Biochemist: What is the target, and where is its site?

Structural biologist: A response regulator from an Acidobacteriota bacterium, possibly just one domain. The site is mostly helical, with a short strand and a loop. All structures and binding outcomes here are computed, not measured.

Biochemist: The target reads: MARRQETLLCIDDNQSSLNICKIILEDFGYKVLTASSAREGLEIFASHVIDAVILDYQMPEMNGELVAAEMRRTKPRVPILMLSGWVSLPESALQLVDEYVAKGDPVEFMLLAVQQVLSRGKKRKPVRAVTQSRVASYDSEARIV

The starting minibinder, with three helices, is our first parent: QRNRYRWYRARWEALSEEQREALAEAWRDFEEELEAYHEAEEAGELSEEENERALSGLLAKFRRIRKYSRRLMRSAQ

With glutamate in place of binder Arg2, a loop residue without steady target contact, how does binding compare?

Structural biologist: It is predicted to be comparable. Glutamate finds no partner either, so the charge reversal probably goes unnoticed.

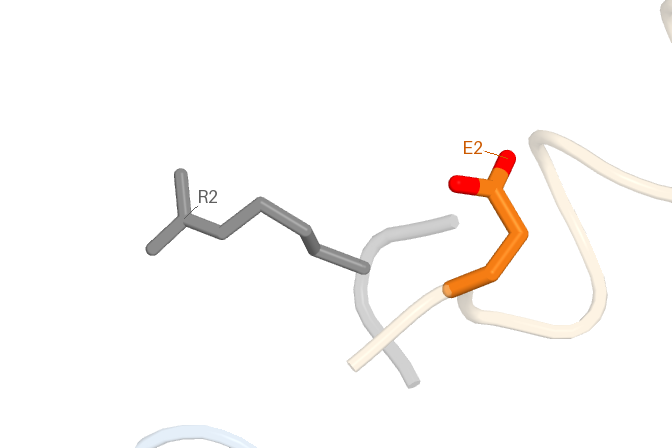
Glutamate in place of Arg2, overlaid on the new pose, with old side chains gray, new ones orange and target residues blue, though none is near enough here. Here and below, any dashes link polar atoms that lie close in one sampled model; a bond that most other predictions lack is treated as absent in the text.

Biochemist: Leu59, in helix 3, rests against target Ile23 and Asp27. Does alanine in its place diminish binding?

Structural biologist: Yes, in the prediction. No reliable pose emerges, but a methyl group is probably too small to cover target Ile23.

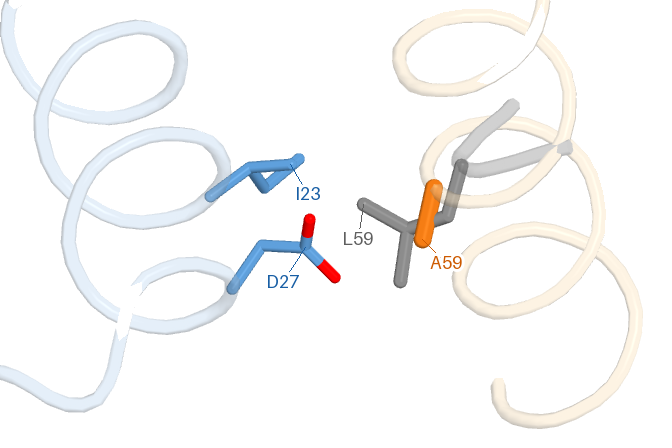
Alanine in place of Leu59, with target Ile23 and Asp27.

Biochemist: Does serine in place of Gln1, which has no lasting target contact, tighten the hold?

Structural biologist: Seemingly not; the modelled grip stays similar. The pose moves, but serine also remains unengaged.

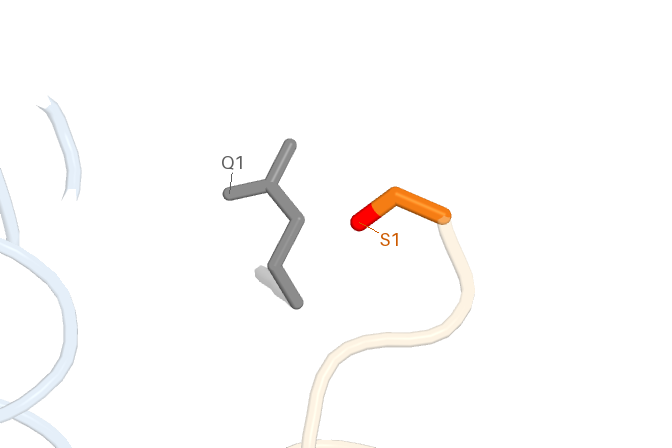
Serine in place of Gln1, overlaid on the new pose, with no target residue nearby.

Biochemist: Arg6, in helix 1, also lacks a steady partner. With glutamine in its place, is binding more or less avid?

Structural biologist: About equally avid, as computed. Glutamine makes no contact, and in this pose there is apparently none to lose.

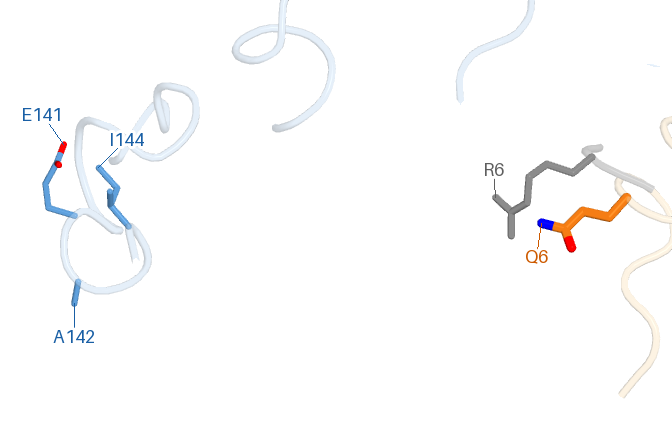
Glutamine in place of Arg6, with target Glu141, Ala142 and Ile144.

Biochemist: Which way does methionine in place of the unpartnered Arg2 push binding?

Structural biologist: Predicted binding stays put. Methionine grazes target Gln116, presumably too lightly to matter.

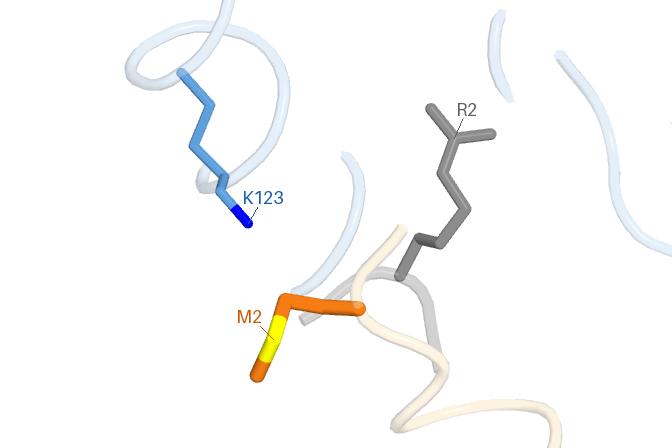
Methionine in place of Arg2, overlaid on the new pose, with target Lys123.

Biochemist: Arg63, in helix 3, forms a salt bridge with target Asp27. How does isoleucine in its place compare?

Structural biologist: That design is predicted to bind worse than the parent. Its pose is uncertain, but a hydrocarbon side chain cannot replace the charge pairing.

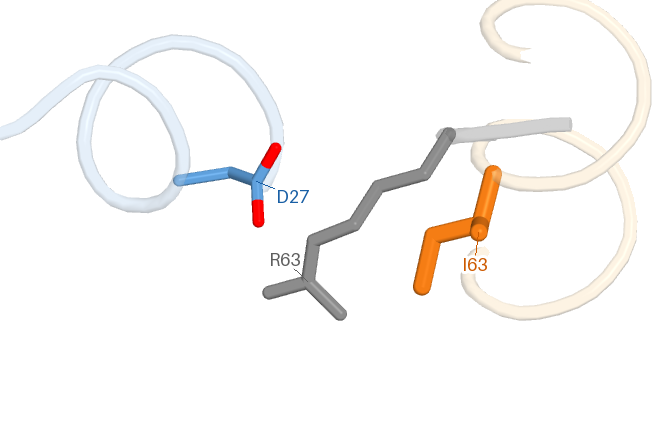
Isoleucine in place of Arg63, with target Asp27.

Biochemist: And serine in place of Arg63, at that same bridge: is binding diminished?

Structural biologist: Yes, computed binding falls, again without a dependable pose. With both a greasy and a small polar replacement faring worse, arginine's charge and reach probably matter.

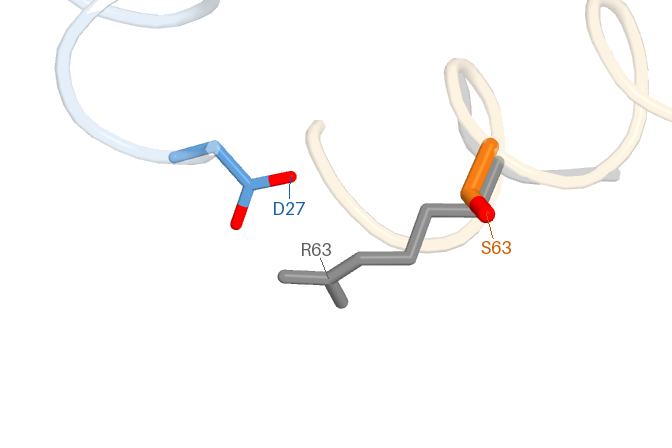
Serine in place of Arg63, laid onto the parent's pose, with target Asp27.

Biochemist: His38, in helix 2, lies against target Asn19 and hydrogen-bonds to it. Does arginine in its place hold more tightly?

Structural biologist: Apparently not; the predicted grip is similar. Arginine keeps both interactions, so it seems simply to do the same job.

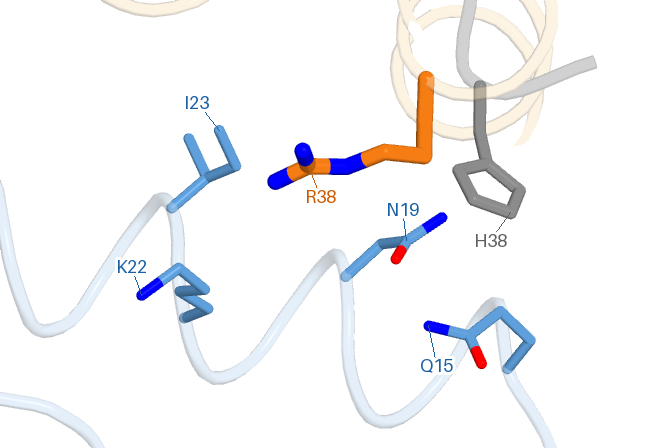
Arginine in place of His38, with target Gln15, Asn19, Lys22 and Ile23.

Biochemist: Is a design with phenylalanine in place of the unengaged Gln1 more or less avid?

Structural biologist: Equally avid, by prediction. The ring settles on target Gln116, but the pose shifts and binder Trp27 leaves target Pro106. Gain and loss may cancel.

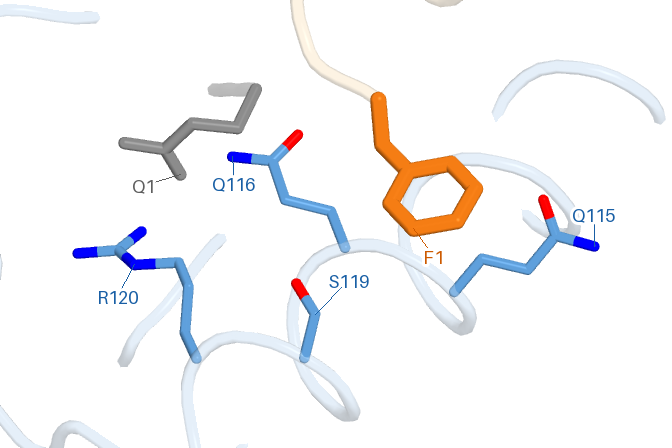
Phenylalanine in place of Gln1, with target Gln115, Gln116, Ser119 and Arg120.

Biochemist: Arg66, in helix 3, nestles against target Phe28, Glu108 and Leu111. Where does lysine in its place send binding?

Structural biologist: Downward in the model, with no trustworthy pose. Lysine keeps the charge, so the likely loss is arginine's longer reach and flat guanidinium group, which suits an aromatic neighbor.

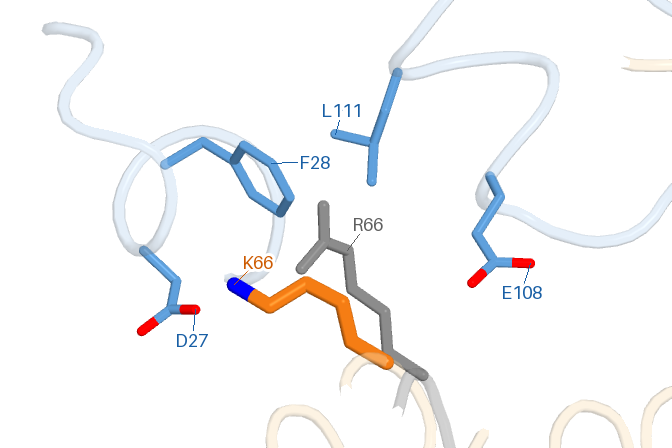
Lysine in place of Arg66, with target Asp27, Phe28, Glu108 and Leu111.

Biochemist: Glu35, in helix 2, just brushes target Ser16. How does aspartate in its place compare?

Structural biologist: It is expected to bind comparably. In a shifted pose, aspartate sits against target Ser16 and hydrogen-bonds to it, perhaps only replacing a bond to water.

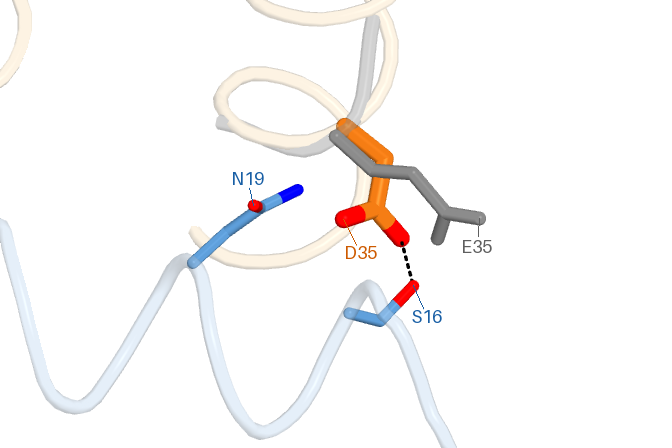
Aspartate in place of Glu35, overlaid on the new pose, with target Ser16 and Asn19.

Biochemist: Asn3, in the opening loop, skims target Gln116. Does threonine in its place diminish binding?

Structural biologist: No, predicted binding is about unchanged. The pose shifts, and threonine packs against and hydrogen-bonds to target Gln116. Binder Tyr5 also reaches target Glu99, and binder Phe30 target Ile24. The contacts don't explain why nothing is gained.

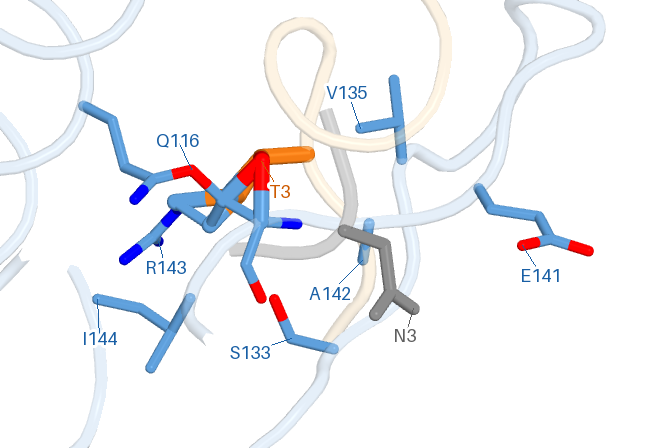
Threonine in place of Asn3, overlaid on the new pose, with target residues including Gln116, Ser133 and Val135.

Biochemist: Arg70, in helix 3, hardly reaches target Glu108. Does tyrosine in its place tighten the hold?

Structural biologist: Seemingly not; the computed grip is much the same. Tyrosine has no steady contact, suggesting the original touch is dispensable.

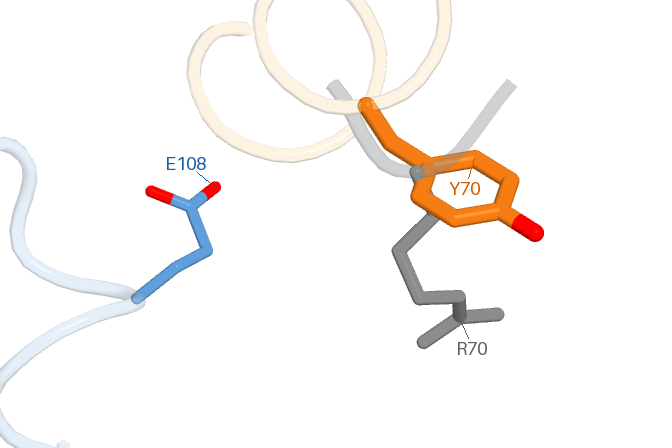
Tyrosine in place of Arg70, with target Glu108.

Biochemist: With threonine in place of Glu35, which grazes target Ser16, is binding more or less avid?

Structural biologist: Equally avid, as modelled. The pose shifts and threonine hydrogen-bonds to target Ser16. As with aspartate, that bond appears to add little.

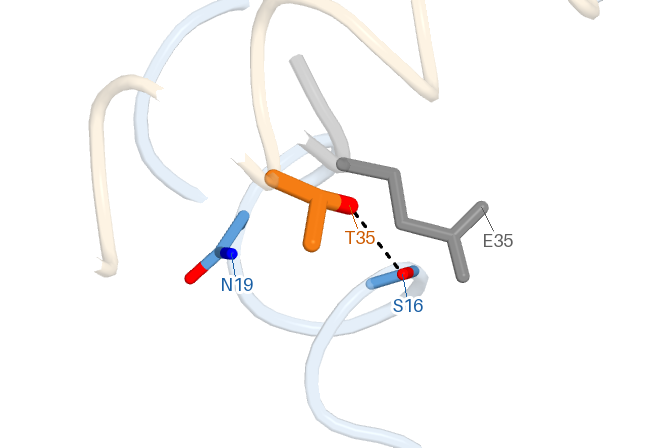
Threonine in place of Glu35, with target Ser16 and Asn19.

Biochemist: Arg9, in helix 1, makes a salt bridge with target Asp105. Which way does tyrosine in its place push binding?

Structural biologist: Down, the prediction says, and no convincing pose forms. The lost charge pair is a plausible cause, though the ring may also fit poorly.

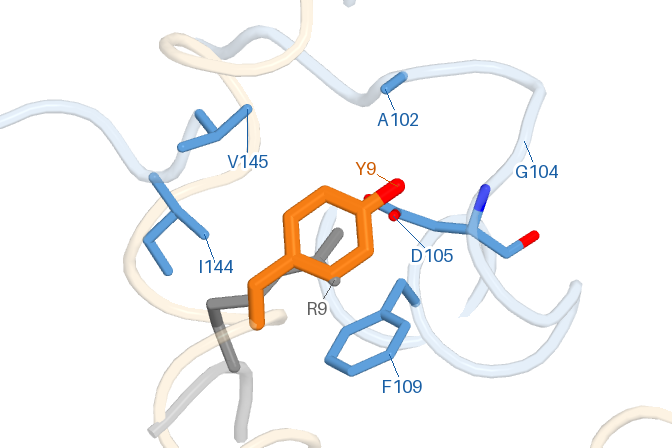
Tyrosine in place of Arg9, laid onto the parent's pose, with target residues including Gly104, Asp105 and Phe109.

Biochemist: Glu31, in helix 2, leans on target Ile20. How does lysine in its place compare?

Structural biologist: Comparably, as computed. Lysine keeps that contact and hydrogen-bonds to the backbone of target Lys103. The packing probably uses the hydrocarbon stem both side chains share.

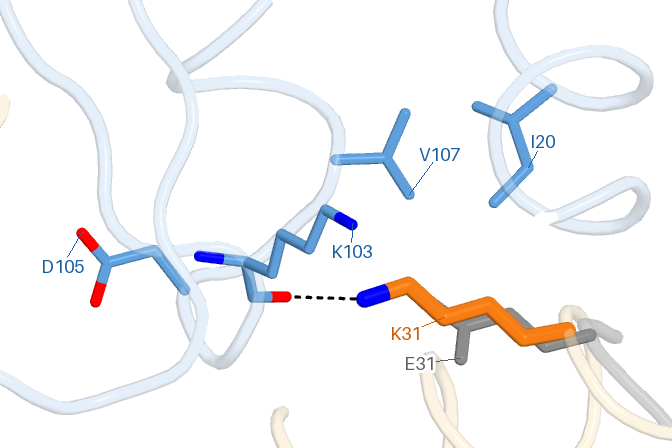
Lysine in place of Glu31, with target Ile20, Lys103, Asp105 and Val107.

Biochemist: Does phenylalanine in place of Arg2, still without a steady partner, diminish binding?

Structural biologist: No, predicted binding is greatly enhanced, and this design becomes the parent. The pose shifts: binder Asn3 settles against target Gln116, while binder Tyr5 meets target Glu99 and hydrogen-bonds to the backbone of target Tyr100. The ring itself only grazes target Gln116, as methionine does without benefit. It may help by reseating helix 1, but its own contacts don't explain the gain.

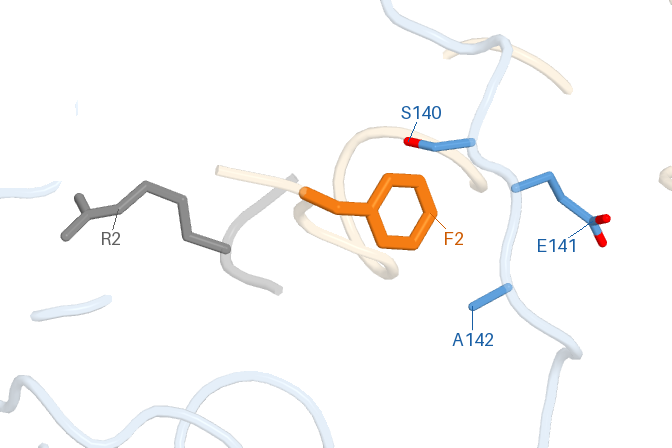
Phenylalanine in place of Arg2, overlaid on the new pose, with target Ser140, Glu141 and Ala142.

Biochemist: In this parent, Arg6 forms a salt bridge with target Glu99. Does glutamate in its place hold more tightly?

Structural biologist: Seemingly not; the modelled grip loosens sharply. Glutamate has no partner, and the pose moves. Binder Tyr5 loses target Glu99, Gln116 and the Tyr100 backbone, though binder Arg4 gains target Leu112. Like charges probably repel. The harmless glutamine swap belongs to the earlier parent, which has no bridge to break.

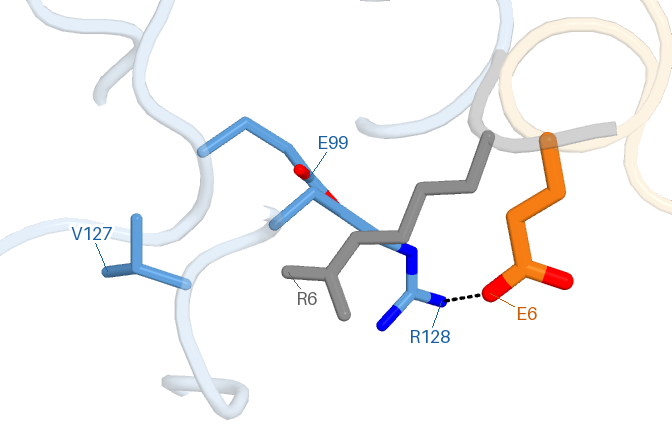
Glutamate in place of Arg6, with target Glu99, Val127 and Arg128.

Biochemist: With phenylalanine in place of His38, which touches and hydrogen-bonds to target Asn19, is binding more or less avid?

Structural biologist: Far more avid, by prediction, so the swap is kept. The ring gives up the hydrogen bond but spreads across target Asn19, Ile20 and Ile23. As the pose adjusts, binder Arg63 adds contacts with target Phe28 and the Asp27 backbone. Covering the isoleucines probably pays better than the polar bond histidine or arginine offers.

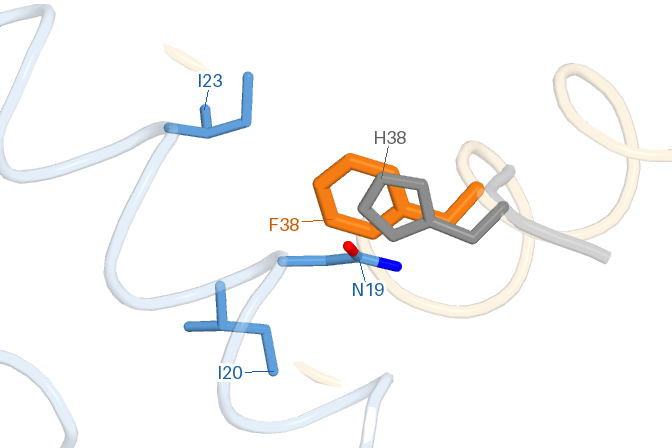
Phenylalanine in place of His38, with target Asn19, Ile20 and Ile23.

Biochemist: Which design is best overall?

Structural biologist: The one with phenylalanine in place of both Arg2 and His38. It is predicted to bind far better than the start, with a confidently modelled interface: QFNRYRWYRARWEALSEEQREALAEAWRDFEEELEAYFEAEEAGELSEEENERALSGLLAKFRRIRKYSRRLMRSAQ

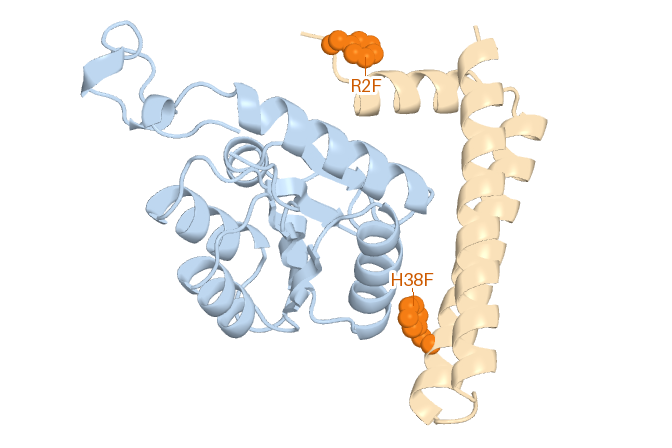
The final complex, target pale blue and binder pale orange, with the changed side chains as orange spheres.

Biochemist: So what does this target want from a binder?

Structural biologist: The predictions favor substantial nonpolar side chains over target Ile20 and Ile23, notably binder Phe38 and Leu59. They also favor phenylalanine at binder position 2, apparently for an indirect effect. Binder Tyr5, Tyr8 and Trp12 surround target Phe109, while binder Trp27 and Phe62 meet target Val107, though no swap tests these aromatics.

Arginine is favored at binder position 63, pairing with target Asp27; at 66, against target Phe28 and Leu111; and at 6, pairing with target Glu99 in the final pose. Binder Arg9 also looks worth keeping, although it ends up against target Phe109 rather than bridged to Asp105.

The predictions argue against shrinking binder Leu59, treating lysine as equivalent to Arg66, or facing target Glu99 with an acid. Extra hydrogen bonds from binder positions 3, 31 and 35 bring no computed gain.